A nanobody against an LtfC/p132/Gp6 beta-sandwich protein

The site in question mixes exposed aromatic rings with acidic and basic side chains, so a binder has to cover hydrophobic surface while accommodating polar groups that would otherwise face water. It belongs to a Veillonella protein containing an LtfC/p132/Gp6 beta-sandwich domain. All structures and binding outcomes here are predicted by computation, and none has been measured.

The target sequence is: MKEYDFNLHIGQDYGLTYVIEGGGPYDGCTAIMKIRRKPDTVAILTVDGVIEGNRITFRINGNDTVNKVDAKDVHQYDAFIYNDEHSIKLGFGEVNIIQDIARH

The starting nanobody is: QVQLQESGGGLVQPGGSLRLSCAASGDVSKIDFLGWYRQSPGKQRELVATITRGGKADHVYSVKGRFTISRENAKNAWYLQMNSLKPEDTGVYYCHAFFGREPDSWGQGTQVTVSS

Co-folded model of the target and the binder:
């Protein structure tokens, strides 16, 4: 699993791709990323991943961030793939929420 | 909704063993996978082990060969057997239940202290 911090600009798309070394293919799994303020809190964003063999891609839709995230706080995320035979933590880290000066 | 309760933490000498238990109550049928995390002072909460609905275990490299996660479906419980304990294993251990798109469930934590 990989620790990686990133900036999330409200209204802007963002993507993460993970490659699992060994095992697989993982195409029968579910891939989910959850973004939350603290480990014990409800996710403010949940992102489905796309699995292609041993490659998993999460795309955060910028439209999903509008009015749903708080730019005053640092957030945390984790990402998993799982089914009855796998439960793999892909990554985790901090997410800095950034409100740009928007024109929309 | 699921409530989780840990037990089995304590003080132990290096090289010793502990067995942590987690009991779940509520709607356990929706749990996708189970796990144990730990949090050392000054560090982030980190994954230790997971176990699938089908009973397939996975352990992080630092505990492989020393720790074993297991589950007992009849009791809605899962366990972390911790052998060959080191001072670096000291921390608060949390049991964890993952529910896909629904909120995760966490226990309150149990302290494990490994010192001479």
């Amino acid at each position: 699993m990989k620790e990686y911090d990133f900036n999330l600009h409200i209204g802007q798309d963002y993507g993460l791709t993970y490659v699992i070394e060994g095992g697989g293919p993982y195409d029968g799994c579910t891939a989910i990323m959850k973004i939350r303020r603290k480990p014990d809190t409800v996710a403010i964003l949940t992102v489905d991943g796309v699995i292609e063999g041993n490659r998993i891609t999460f795309r955060i839709n910028g439209n999903d961030t509008v009015n749903k995230v708080d730019a005053k706080d640092v957030h945390q995320y984790d990402a998993f793939i799982y089914n009855d035979e796998h439960s793999i933590k892909l990554g985790f880290g901090e997410v800095n929420i950034i409100q740009d000066i928007a024109r929309h | 909704q699921v409530q989780l309760q840990e037990s089995g933490g304590g003080l132990v000498q290096p090289g010793g063993s502990l067995r942590l238990s987690c009991a779940a109550s509520g709607d356990v049928s929706k749990i996708d996978f189970l796990g144990w995390y730990r949090q050392s002072p000054g560090k982030q909460r980190e994954l230790v082990a997971t176990i699938t609905r089908g009973g397939k275990a996975d352990h992080v490299y630092s505990v492989k060969g020393r720790f074993t996660i297991s589950r007992e479906n009849a009791k809605n419980a899962w366990y972390l057997q911790m052998n060959s304990l080191k001072p670096e294993d000291t921390g608060v251990y949390y049991c964890h239940a993952f529910f896909g798109r629904e909120p995760d469930s966490w226990g309150q934590g149990t302290q494990v202290t490994v010192s001479s």

Numbering is sequential along each chain, with no antibody scheme applied. At the start, binder Phe33 and Phe98 meet target Phe80 and Tyr82, CDR2 follows the target from Asp84 to Ser87, and binder Asp104 pairs with target Lys34 and Arg36. Each trial makes substitutions in the best nanobody so far, called the parent, and is compared with it.

1. The substitution p.Phe98Asn replaces a CDR3 ring that lies against target Ile32, Lys34, Phe80 and Tyr82. Computed binding goes down sharply, and the nanobody can no longer be placed reliably. A short polar amide probably cannot cover this largely hydrophobic patch.

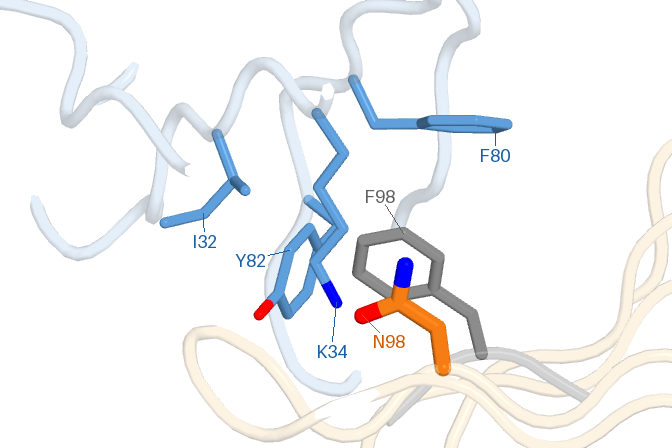
The site of p.Phe98Asn, with the old side chain in gray, the new one in orange, and target Ile32, Lys34, Phe80 and Tyr82 in blue. In every panel, a dashed line is a polar contact in that particular model; the text follows the consensus of the predictions, so the two can differ.

2. With p.Phe98Tyr, the same ring over the same patch acquires a hydroxyl. Predicted affinity is higher, and this design becomes the parent. Tyr98 keeps target Lys34, Phe80 and Tyr82 but leaves Ile32. Binder Asp32 gains a hydrogen bond to target Tyr82, the backbone bond to target Lys34 moves from binder Gly100 to Phe99, and binder Arg101 leaves target Thr46. The benefit may come from keeping aromatic cover while the loops settle differently.

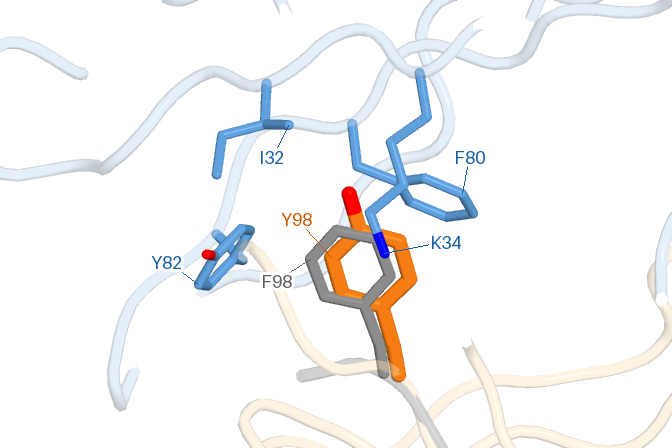
The site of p.Phe98Tyr, with target Ile32, Lys34, Phe80 and Tyr82.

3. This trial combines p.Lys56Arg and p.Asp58Asn in CDR2 with p.Pro103Leu in CDR3. The old residues respectively contact target Glu85, graze Ser87 and rest on Val42. Computed binding is essentially unchanged, so the parent stays. Arg56 keeps its partner, Asn58 also brushes target Ile88, and Leu103 adds target Thr41. Binder Arg101 and Trp106 gain interactions, but binder Asp104 loses its salt bridge to target Arg36, so gains and losses may cancel.

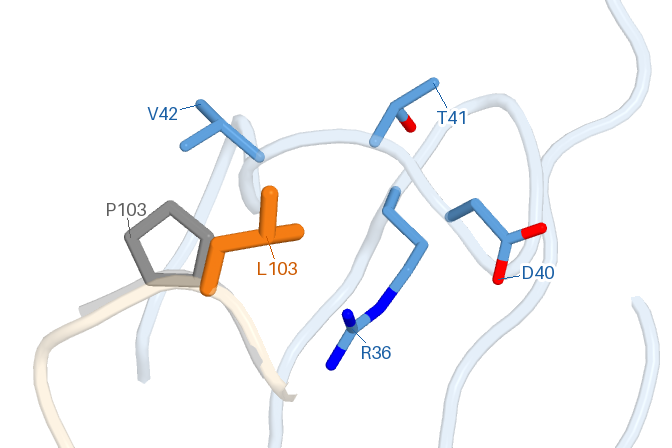
The site of p.Pro103Leu, with target Arg36, Asp40, Thr41 and Val42.

4. CDR2 receives p.Thr52Ile, p.Gly54Ser and p.Asp58Asn. Binder Thr52 lies along target Asp84 to Ser87, both it and Gly54 hydrogen-bond to the target's Asp84 backbone, and binder Asp58 skims target Ser87. The result is a predicted loss. Both bonds to Asp84 disappear, although binder Asn58 and Lys56 find new ones to the target backbone. Losing the hold on Asp84 is a plausible cause, but no single substitution can be blamed.

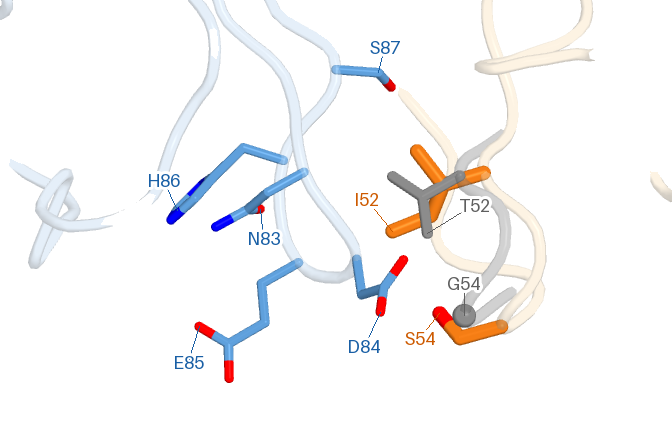
The sites of p.Thr52Ile and p.Gly54Ser, with target Asn83 to Ser87.

5. In CDR1, p.Phe33Leu replaces a ring touching target Phe80, Tyr82 and Ser87. The variant is expected to be a weaker binder. Leucine reaches the same residues, but among other shifts binder Thr50 loses its bond to the backbone of target Ser87. A flat ring probably fills this space better and supports the neighbouring CDR2.

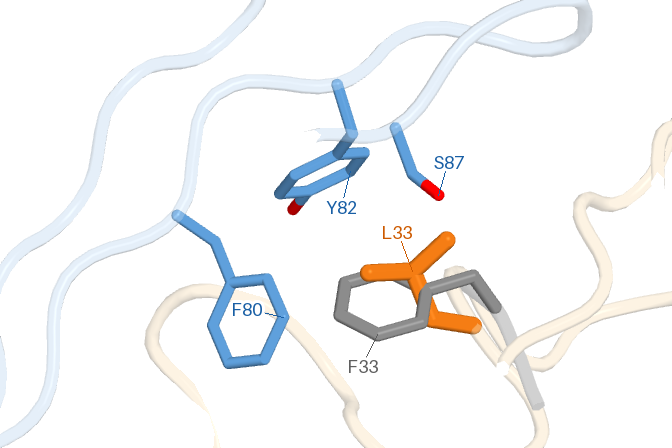
The site of p.Phe33Leu, with target Phe80, Tyr82 and Ser87.

6. The substitution p.Ile51Leu alters a CDR2 residue in only glancing contact with target Ser87. It is predicted to be tolerated, with no gain, and is not carried forward. Leucine is equally peripheral. Binder Asp32 loses its hydrogen bond to target Tyr82, which suggests that this bond is worth little.

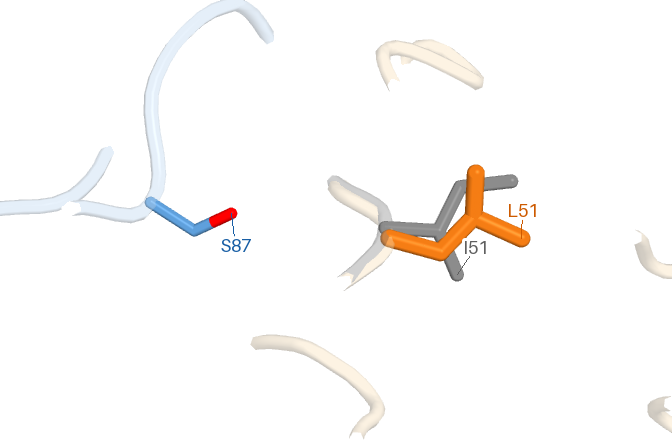
The site of p.Ile51Leu, with target Ser87.

7. With p.Phe33Tyr, a hydroxyl is added to the ring facing target Phe80, Tyr82 and Ser87. Predicted affinity is far lower, with no dependable complex to inspect. The hydroxyl may be crowded, or buried without a partner. Evidently the change that suits binder position 98 does not transfer to position 33.

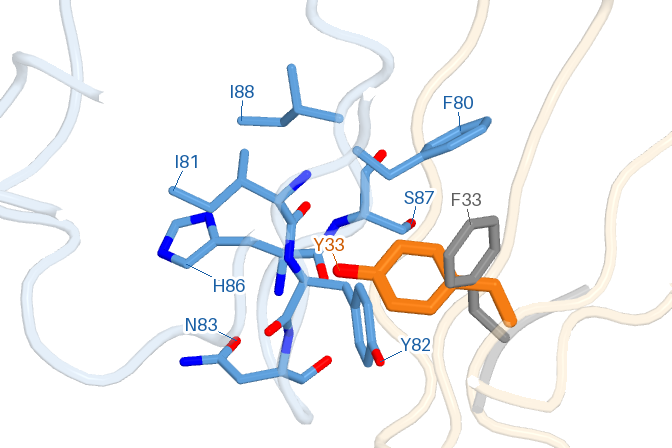
The p.Phe33Tyr variant laid onto the parent's pose, with target residues including Phe80, Tyr82 and Ser87.

8. Next, p.Thr52Asn changes the residue that bonds to the backbone of target Asp84 and lies along Asp84 to Ser87. Computed binding goes down. Asparagine keeps the hydrogen bond but loses contact with target Glu85, His86 and Ser87, so threonine's shape seems to matter as well as its polarity.

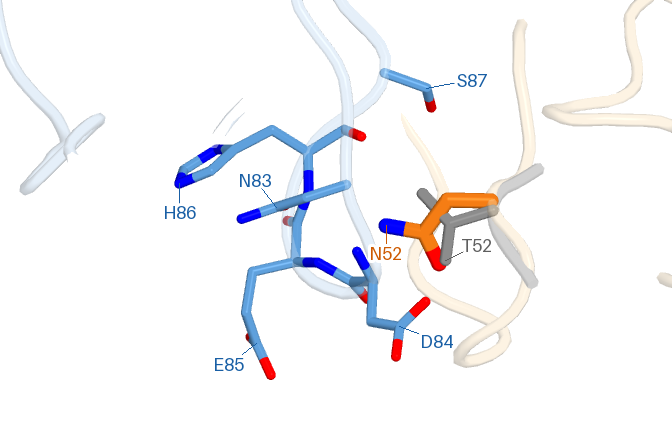
The site of p.Thr52Asn, with target Asn83 to Ser87.

9. The substitution p.Thr52Tyr puts an aromatic ring in place of that threonine beside target Asp84. A large predicted loss follows, and the binding mode becomes uncertain. Tyrosine has a hydroxyl too, but presumably carries it too far out, on a ring too bulky for the space.

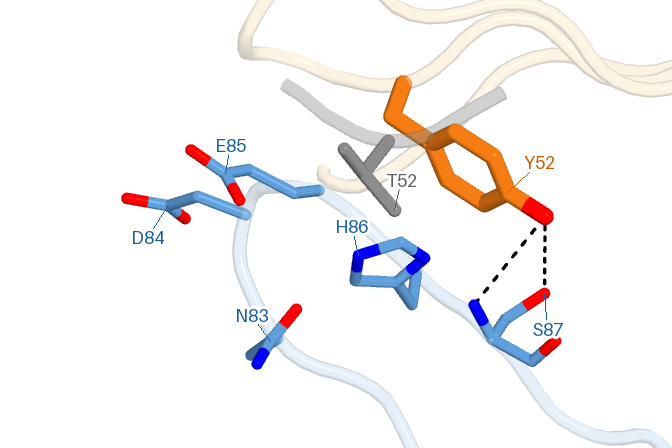
The site of p.Thr52Tyr, with target Asn83 to Ser87.

10. In CDR3, p.Pro103Phe replaces the proline resting on target Val42. Predicted affinity is lower. Phenylalanine still touches Val42, so the contacts do not explain the result. Leucine is tolerated here in the combination of trial 3, which argues against a strict need for proline.

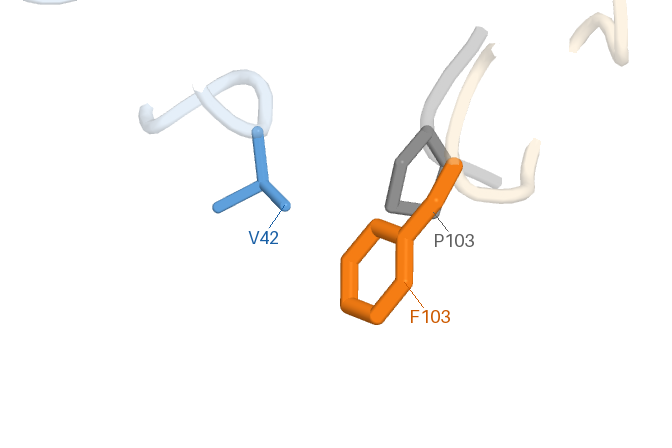
The site of p.Pro103Phe, with target Val42.

11. With p.Thr52Leu, a hydrocarbon side chain replaces the one bonded to target Asp84. This is predicted to be severely damaging, and no trustworthy arrangement of the two proteins emerges. Leucine is larger and cannot donate a side-chain hydrogen bond, and both differences probably count.

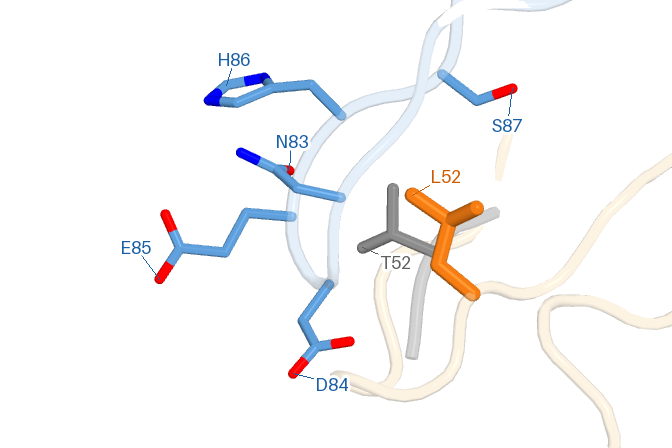
The site of p.Thr52Leu, with target Asn83 to Ser87.

12. This trial joins p.Gly54Pro and p.Asp58Leu in CDR2 with p.Glu102Leu in CDR3. In the parent, Gly54 makes a backbone bond to target Asp84, Asp58 grazes target Ser87, and the Glu102 backbone bonds to target Lys34. Computed binding goes up, and all three substitutions enter the parent. Pro54 trades the hydrogen bond for packing against Asp84, Leu58 reaches target Ile88, and Leu102 keeps its bond to Lys34, now joined by the backbone of binder Gly100. New hydrophobic contact, a stiffer loop or less negative charge could each help, but the trial does not separate them.

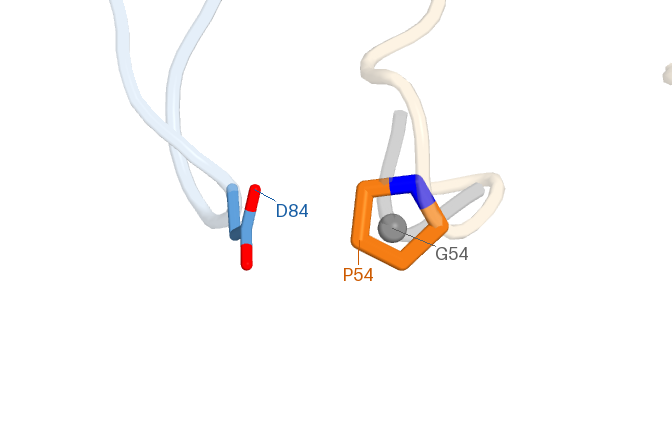
The site of p.Gly54Pro, with target Asp84.

13. In CDR1, p.Asp32Ala trims a side chain that both touches and hydrogen-bonds to target Tyr82. The change is predicted to be advantageous and is carried forward. Alanine keeps the contact without the bond. Stripping water from a carboxylate beside the ring may cost more than the bond repays, which fits trial 6.

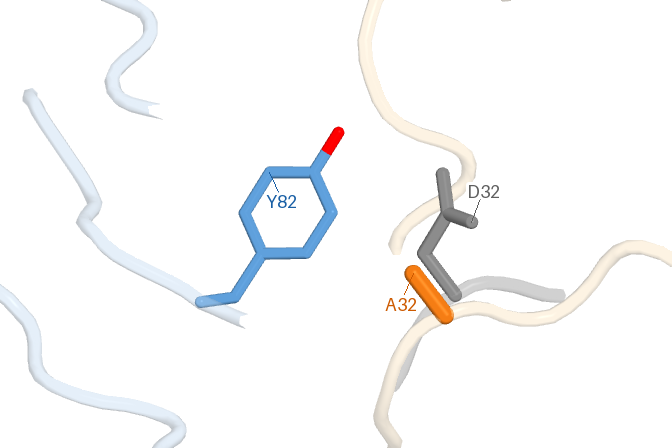
The site of p.Asp32Ala, with target Tyr82.

14. All three CDRs change with p.Ala32Tyr, p.Thr52Tyr and p.Leu102Trp. In this parent, Ala32 touches target Tyr82, Thr52 meets target Asp84 and His86, and the Leu102 backbone bonds to target Lys34. The variant is expected to be a much weaker binder and cannot be positioned with confidence. Given trial 9, Tyr52 could account for this alone, so the other two substitutions cannot be judged.

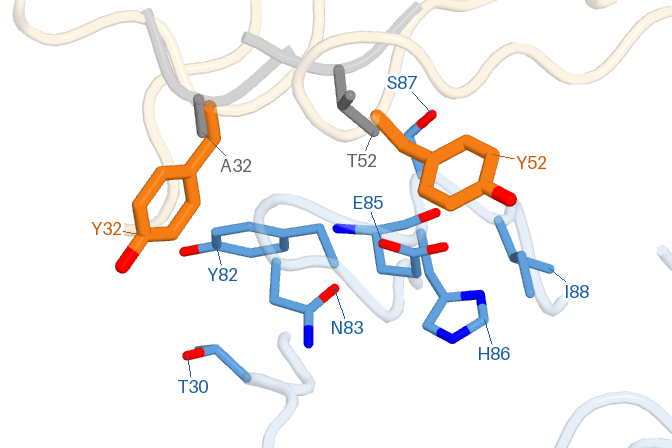
The sites of p.Thr52Tyr and p.Ala32Tyr, laid onto the parent's pose, with target residues including Tyr82, Glu85, His86 and Ser87.

15. Now p.Thr52Ile is made alone, at the residue that bonds to target Asp84 and touches His86. Computed binding goes down steeply, leaving no reliable interface. Isoleucine keeps threonine's branching but has an ethyl group in place of the hydroxyl, so branching alone appears insufficient.

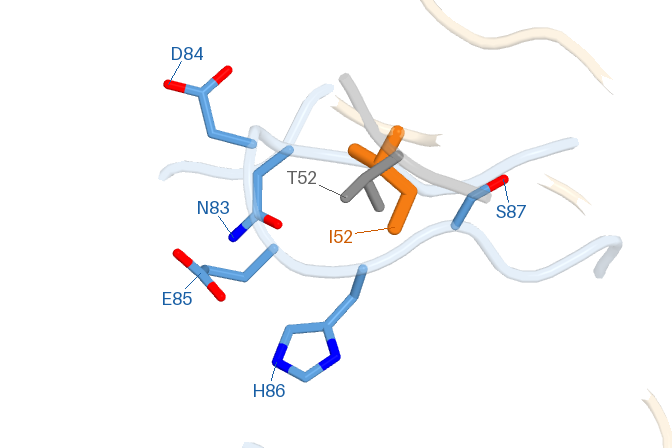
The site of p.Thr52Ile, with target Asn83 to Ser87.

16. The substitution p.Asp104Glu lengthens the CDR3 acid that pairs with target Lys34 and Arg36, near the like charge of target Asp78. Predicted affinity is about the same, and the parent keeps aspartate. Glutamate preserves the salt bridges and remains close to Asp78. The flexible basic side chains can probably absorb the extra length.

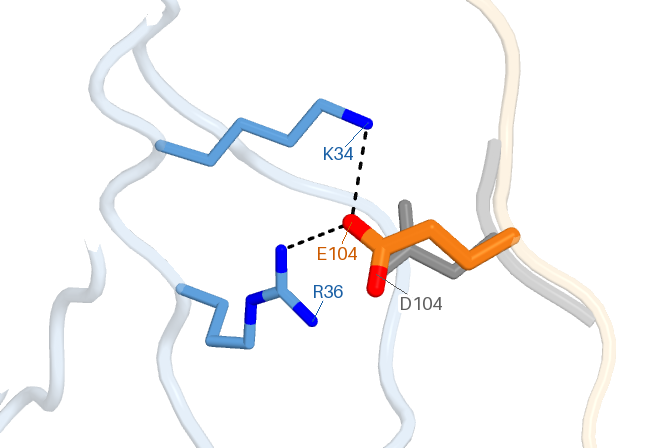
The site of p.Asp104Glu, with target Lys34 and Arg36.

17. This trial combines p.Thr52Val, p.Pro54Arg and p.Gly100Leu. Binder Thr52 and Pro54 both engage target Asp84, while the Gly100 backbone in CDR3 bonds to target Lys34. The outcome is a large predicted loss, with no credible placement of the nanobody. Valine is close to threonine in size but lacks its hydroxyl, a likely contributor, although either accompanying substitution could also disturb its loop.

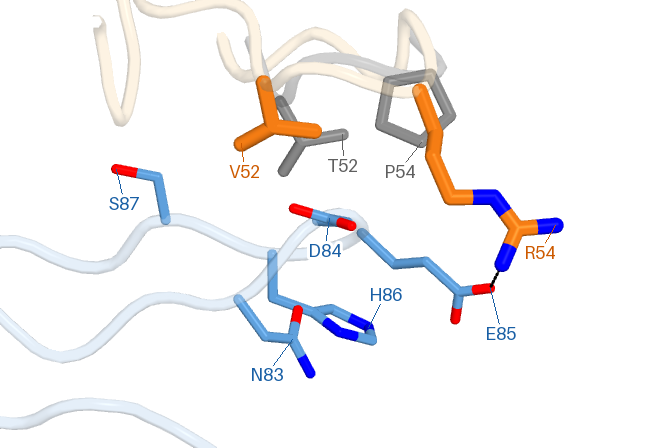
The sites of p.Thr52Val and p.Pro54Arg, with target Asn83 to Ser87.

The best design is that of trial 13, whose predicted affinity is far higher than the starting nanobody's. It carries p.Asp32Ala, p.Gly54Pro, p.Asp58Leu, p.Phe98Tyr and p.Glu102Leu.

Its sequence is: QVQLQESGGGLVQPGGSLRLSCAASGDVSKIAFLGWYRQSPGKQRELVATITRPGKALHVYSVKGRFTISRENAKNAWYLQMNSLKPEDTGVYYCHAYFGRLPDSWGQGTQVTVSS

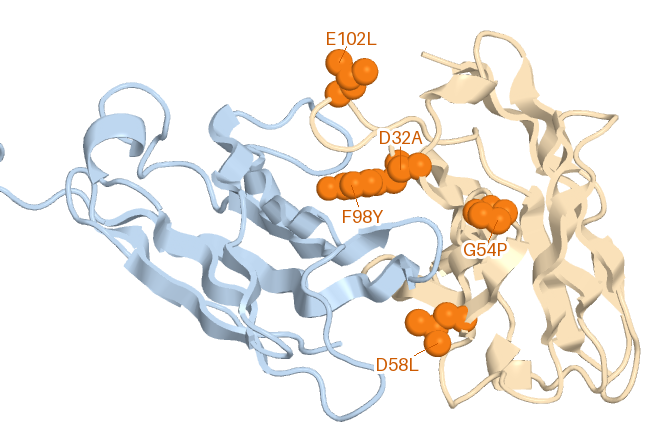
The whole final complex, with the target in pale blue, the binder in pale orange, and side chains that differ from the start as orange spheres.

Against this target, the predictions favor aromatic cover for target Phe80 and Tyr82, with phenylalanine at binder position 33 and tyrosine at 98. Beside them, alanine is preferred to aspartate at 32. In CDR2 they favor Thr52, apparently because it combines a compact shape with a hydrogen bond to the backbone of target Asp84. Binder Pro54, Leu58 and Leu102 are favored as a set, and either aspartate or glutamate at 104 pairs with target Lys34 and Arg36. Binder Arg45, Leu47, Thr50 and Arg101 also line the interface, but their preferences are untested. The changes that the predictions argue against are leucine or tyrosine at binder position 33, asparagine at 98, phenylalanine at 103, and every replacement tried for Thr52.